# Side-chain replacements in a minibinder for a bacterial protein

The target is a pyridoxamine 5'-phosphate oxidase N-terminal domain-containing protein from a Deltaproteobacteria bacterium.

Target sequence: MNKKIIVWGLFLLCGVTQLQTATAGEGGNVLSDEIKAALKSESYIYVATRRANGEWSTAAPIWFMYDGEAVYFTTEPKSHKARRIQRGSPVRISVGRTDGPTFEGTAQFIKDAETVDRMGTAYSEKYWIAKLGLFRPRSARVTAGKTVAVKVMPGS

Starting binder sequence: MKDKAEIEAGGYKFIFNLKGPNALENVEKAIEKAASIVEVDDELQDAFMDVFELVSDVNEEDDD

All structures and changes in binding described here are computed predictions, not measurements.

## 1. Binder Met49 and Val55

The starting binder is the first template, the running best against which each variant is compared. Its second helix receives leucine in place of Met49, which rests on target Phe135, and tryptophan in place of Val55, which has no steady target contact.

The pair is predicted to be harmful. No reliable complex emerges, so contacts cannot show which replacement is responsible. Neither is kept.

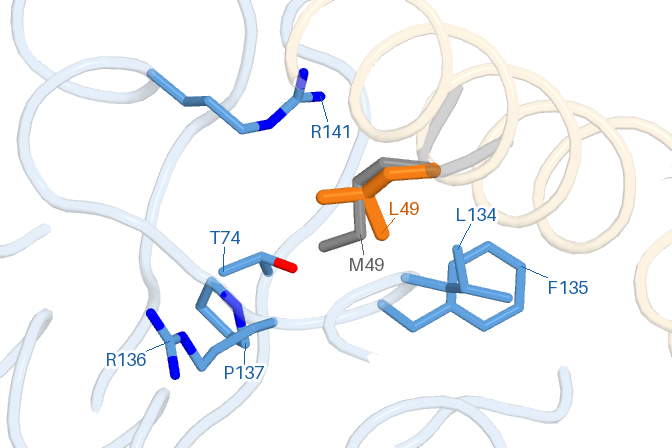
Leucine in place of Met49 near target Phe135 and Arg141, with the old side chain gray, the new one orange and target residues blue. Dashes in these pictures mark polar contacts in a single prediction; the discussion ignores those that don't recur across predictions.

## 2. Binder Asp62

This variant has glutamate in place of Asp62, a loop residue that grazes target Thr58.

The replacement is predicted to be harmless, and the template stays. Glutamate also only brushes Thr58, so a longer acid probably changes little here.

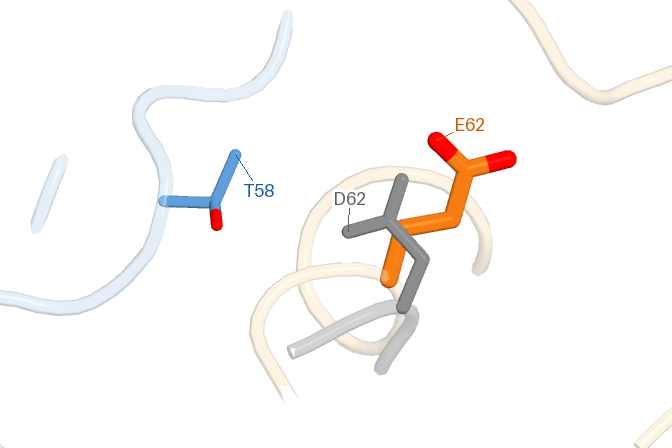
Glutamate in place of Asp62, beside target Thr58.

## 3. Binder Glu28 and Glu53

Tyrosine in place of Glu28 accompanies lysine in place of Glu53. Glu28, on the first helix, hydrogen-bonds to target Tyr44 and touches Trp63. Glu53, on the second, lies against target Thr74 and Thr75, hydrogen-bonds to Thr74 and Thr147, and forms a salt bridge with Arg141.

Predicted to be harmful, the variant is dropped, and its placement on the target is uncertain. Lysine may repel Arg141, but the tyrosine could also be responsible.

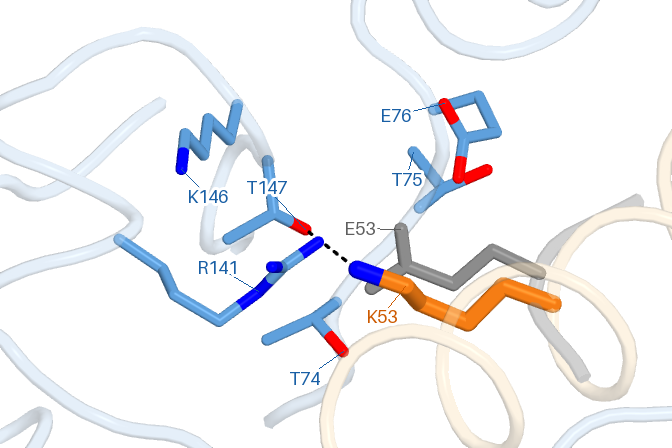
Lysine in place of Glu53, with target Thr74, Arg141 and Thr147.

## 4. Binder Leu24 and Asp50

Here the binder carries isoleucine in place of Leu24 and lysine in place of Asp50. Leu24, on the first helix, nestles against target Tyr44, Pro61 and Ile62, while Asp50, on the second, pairs with target Arg141.

The combination is predicted to be harmless but is not adopted. Isoleucine preserves leucine's contacts and adds target Trp63. Lysine forms a salt bridge with target Glu76, which may offset the one lost with Arg141.

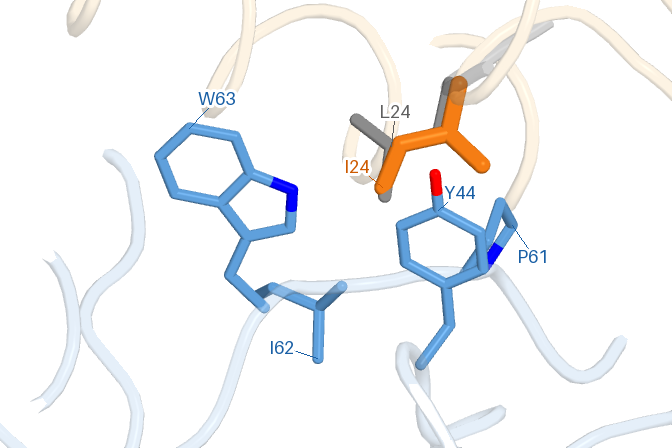
Isoleucine in place of Leu24, among target Tyr44, Pro61, Ile62 and Trp63.

## 5. Binder Leu24 and Glu53

Arginine in place of both Leu24 and Glu53 alters the hydrophobic contact around target Ile62 and the acidic partner of target Arg141.

This is predicted to be harmful, and the template stands. Without a dependable complex, the cause is conjecture: a charge may suit the hydrophobic patch poorly, or the arginine at 53 may repel Arg141.

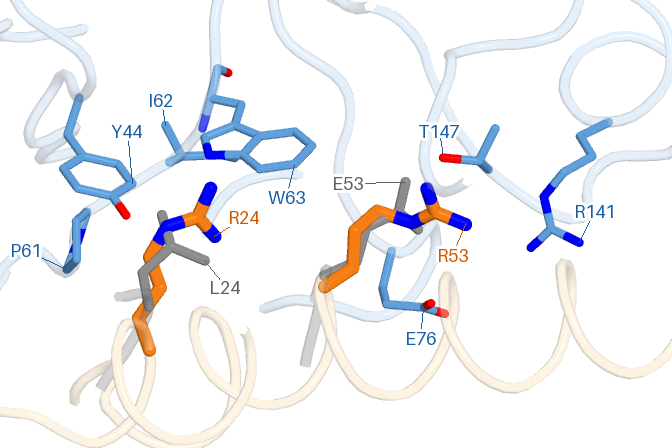
Arginine in place of both Leu24 and Glu53, with target Tyr44, Ile62, Glu76 and Arg141.

## 6. Binder Asp63

Glutamate in place of Asp63 lengthens a loop side chain that forms a salt bridge with target Arg51.

The change is predicted to be harmless and is not kept. Glutamate still touches Arg51 but loses the bridge, suggesting that this charge pair contributes little.

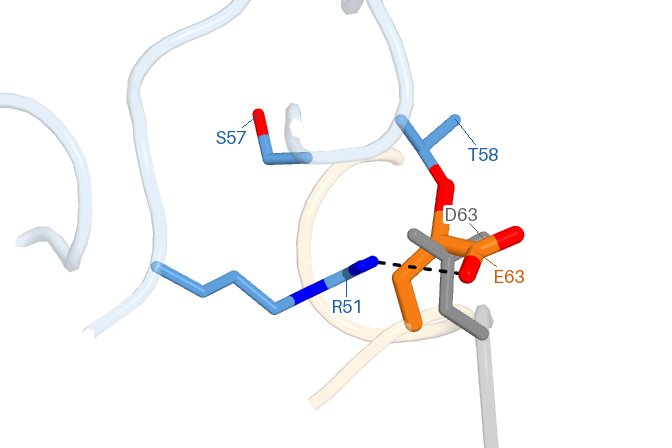
Glutamate in place of Asp63, near target Arg51, Ser57 and Thr58.

## 7. Binder Asn59 and Asp63

The variant has histidine in place of both Asn59 and Asp63. Asn59, late in the second helix, skims target Thr58, Ala60 and Pro61, and Asp63 pairs with target Arg51.

Together they are predicted to be harmful and are discarded. No trustworthy complex is available to explain why, although variant 6 suggests that the cause goes beyond a lost salt bridge.

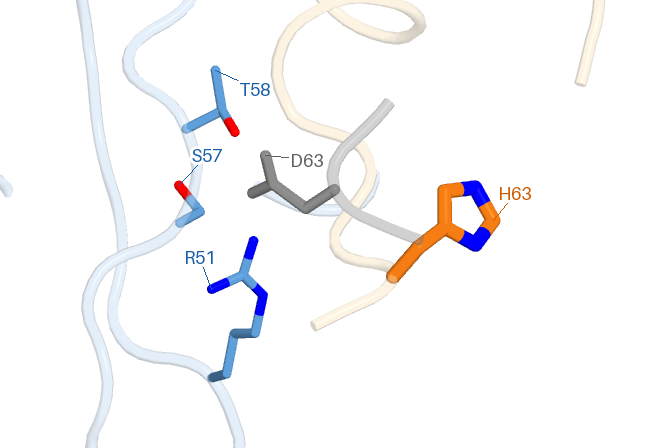
Histidine in place of Asp63, overlaid on the template's pose near target Arg51 and Thr58.

## 8. Binder Glu32

Arginine in place of Glu32 reverses a charge on the first helix, where it leans on target Trp128.

The reversal is predicted to be harmless, leaving the template as it is. Arginine also lies against Trp128, so either long side chain seems to serve. Elsewhere, binder Asp46 loses its salt bridge to target Arg138.

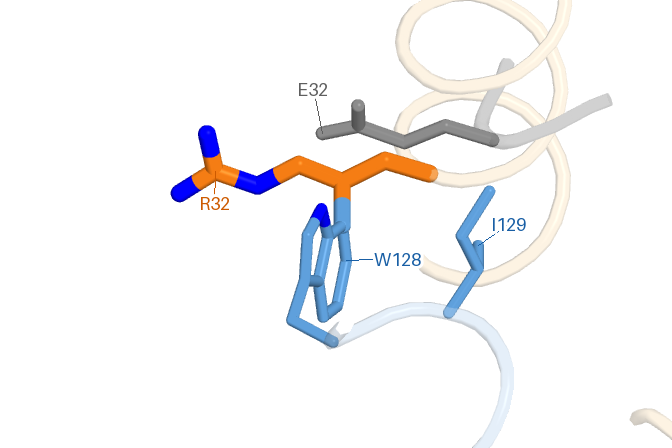
Arginine in place of Glu32, beside target Trp128 and Ile129.

## 9. Binder Phe52 and Asp63

Methionine in place of Phe52 joins glutamate in place of Asp63. Phe52, on the second helix, meets target Trp63, and Asp63 pairs with target Arg51.

This pair is predicted to be harmless, and neither replacement is carried forward. Methionine reaches target Trp63 and Phe135, plausibly standing in for the hydrophobic ring, while glutamate turns to target Thr58.

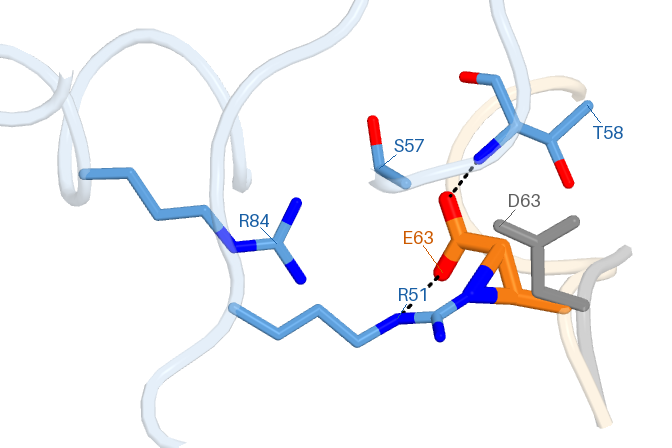
Glutamate in place of Asp63 near target Arg51 and Thr58, with the template overlaid on the new pose.

## 10. Binder Glu25

Leucine in place of Glu25 removes a charge from the first helix at a glancing contact with target Tyr44.

Predicted to be harmless, it does not displace the template. Leucine also only grazes Tyr44, so its hydrophobic surface probably goes unused.

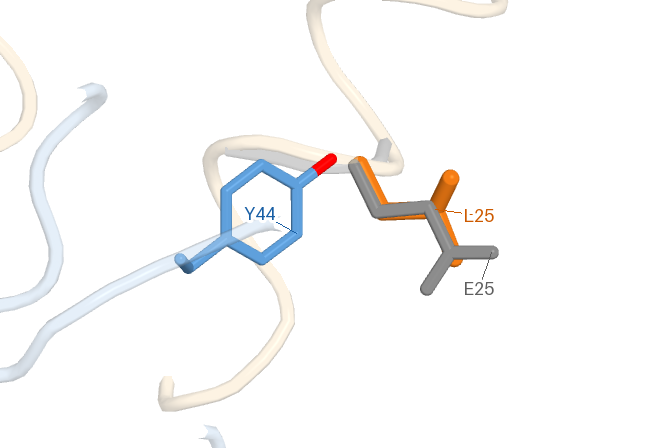
Leucine in place of Glu25 beside target Tyr44, with the template overlaid on the new pose.

## 11. Binder Asp46 and Glu60

The second helix receives phenylalanine in place of Asp46 and isoleucine in place of Glu60. Asp46 forms salt bridges with target Arg138 and Arg141. Glu60 touches target His80 and engages both the charge and the backbone of Lys81.

The variant is predicted to be harmful and is set aside. It yields no convincing complex. Both replacements remove acids facing basic target residues, a plausible cost that cannot be assigned to either alone.

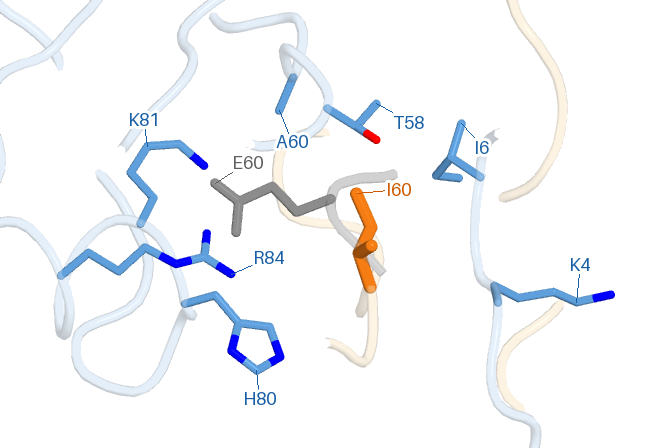
Isoleucine in place of Glu60, near target His80, Lys81 and Arg84.

## 12. Binder Glu53 and Asp62

Leucine in place of Glu53 comes with glutamate in place of Asp62. Glu53 makes polar contacts with target Thr74, Thr147 and Arg141, whereas Asp62 scarcely reaches target Thr58.

The pair is predicted to be very helpful, and this variant becomes the template. Leucine fits against target Thr74, Thr75, Glu76 and Thr147, and the new glutamate touches target His80. Binder Asp57 and Glu32 gain hydrogen bonds to target His80 and Trp128, respectively, while some contacts with target Leu134 disappear.

Because glutamate at 62 changes little alone in variant 2, leucine is the likelier contributor, though it is not tested separately. It may cover the threonines' nonpolar surfaces without the cost of burying an acid near target Glu76.

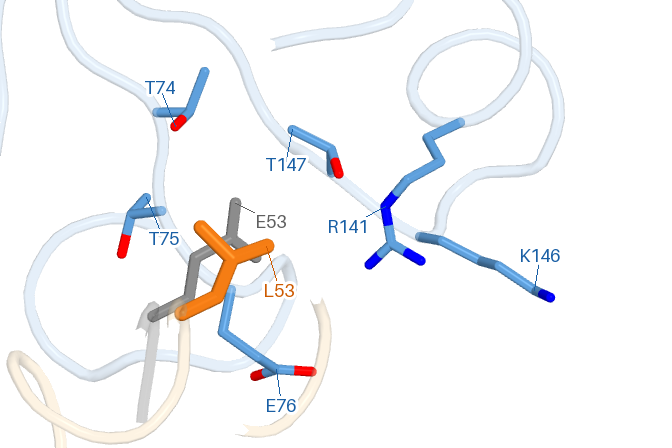
Leucine in place of Glu53, among target Thr74, Thr75, Glu76 and Thr147.

## 13. Binder Leu24

The new template receives methionine in place of Leu24, which contacts target Tyr44, Pro61 and Ile62.

The replacement is predicted to be harmful, so leucine stays. Methionine gains target Trp63 but loses Ile62, and binder Asp57 and Glu61 lose hydrogen bonds elsewhere. A branched side chain may fit this patch better, consistent with isoleucine in variant 4.

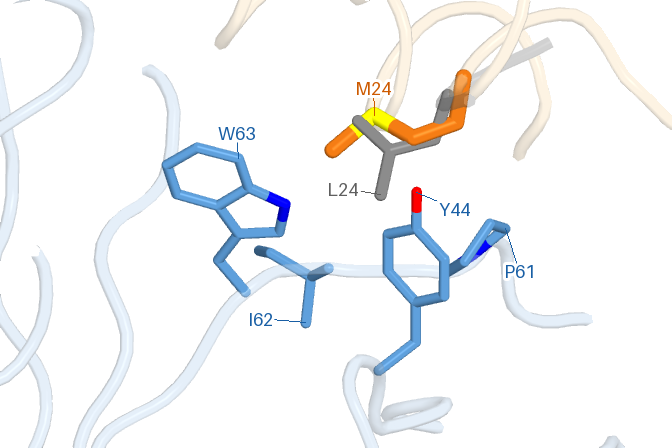
Methionine in place of Leu24, with target Tyr44, Pro61, Ile62 and Trp63.

## 14. Binder Ile31

Phenylalanine in place of Ile31 enlarges a first-helix residue that, in this template, touches target Phe135.

This change is predicted to be helpful and joins the template. The ring keeps the Phe135 contact, while binder Phe48, Gln45 and Leu24 gain contacts with target Phe135, Leu134 and Trp63, respectively. The larger side chain probably consolidates an aromatic cluster around Phe135.

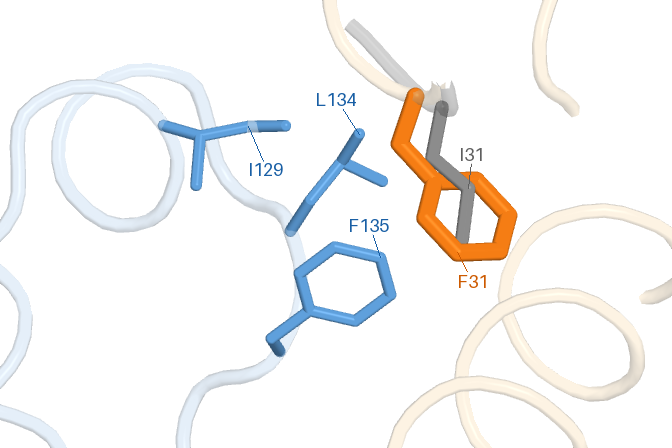
Phenylalanine in place of Ile31, near target Ile129, Leu134 and Phe135.

## 15. Binder Leu24 and Glu32

Proline in place of Leu24 is combined with lysine in place of Glu32. Leu24 now touches target Tyr44, Pro61, Ile62 and Trp63, and Glu32 hydrogen-bonds to target Trp128.

The variant is predicted to be very harmful and is rejected. Proline loses Ile62 and Trp63, and lysine touches Trp128 without the hydrogen bond. Proline is short and can disturb a helix, making it a plausible cause, but the two effects are not separated.

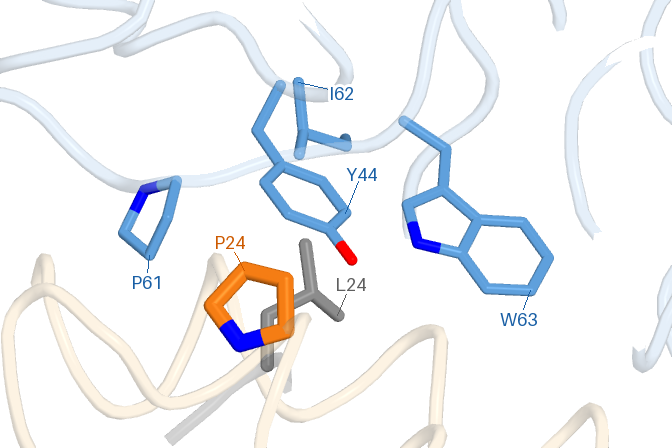
Proline in place of Leu24, with target Tyr44, Pro61, Ile62 and Trp63.

## 16. Binder Phe52

Methionine in place of Phe52 now appears alone, replacing a ring that contacts both target Trp63 and Phe135.

It is predicted to be very harmful, and phenylalanine stays. Methionine retains only Trp63, the binder shifts, and binder Phe31 also loses target Phe135. The contrast with variant 9 suggests that context matters: the ring may now support an aromatic cluster that differs from the starting binder's.

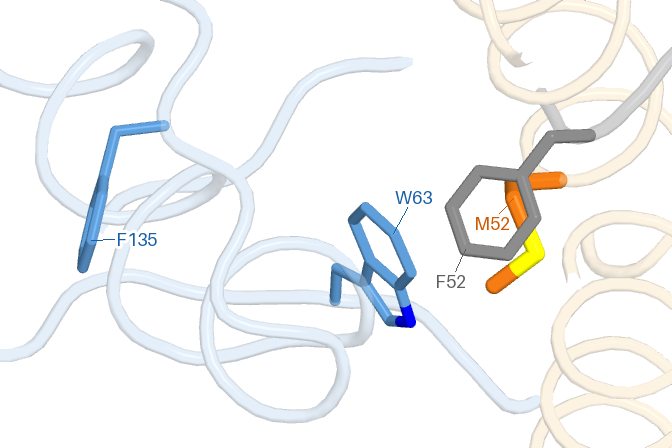
Methionine in place of Phe52, beside target Trp63 and Phe135.

## The final design

The best design is variant 14, with phenylalanine in place of Ile31, leucine in place of Glu53 and glutamate in place of Asp62. Its predicted binding is far better than the starting binder's, and its interface is modelled with confidence.

Final binder sequence: MKDKAEIEAGGYKFIFNLKGPNALENVEKAFEKAASIVEVDDELQDAFMDVFLLVSDVNEEEDD

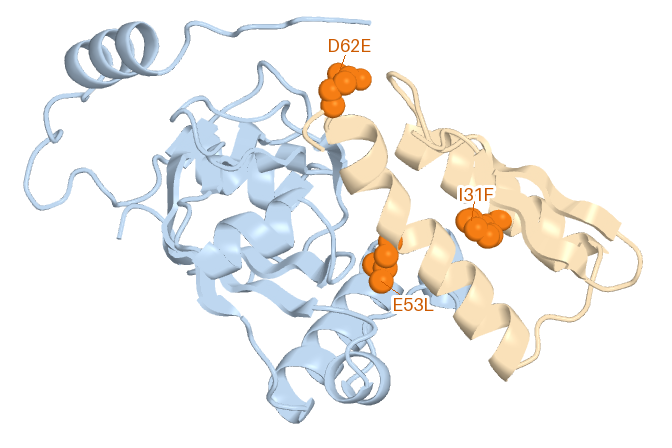
The final complex, with the target pale blue, the binder pale orange and the replaced side chains as orange spheres.

## What this target wants from a binder

The predictions favor a hydrophobic center. Binder Phe31, Phe48, Met49 and Phe52 gather around target Phe135, with Phe52 also reaching target Trp63. Binder position 24 suits a branched aliphatic side chain that reaches target Ile62, and position 53 appears to suit leucine against target Thr75, Glu76 and Thr147.

Around this center, the favored design keeps acids opposite basic residues: binder Asp46 faces target Arg138, Arg141 and Lys146, and binder Glu60 faces target Lys81 and Arg84. Binder positions 25, 32, 50, 62 and 63 tolerate some change, at least in the starting design.

The predictions argue against methionine at binder position 24, or at 52 once the aromatic cluster is in place. Less certainly, because these replacements come in pairs, they disfavor proline or arginine at 24, a positive charge at 53, and hydrophobic residues at 46 and 60 together.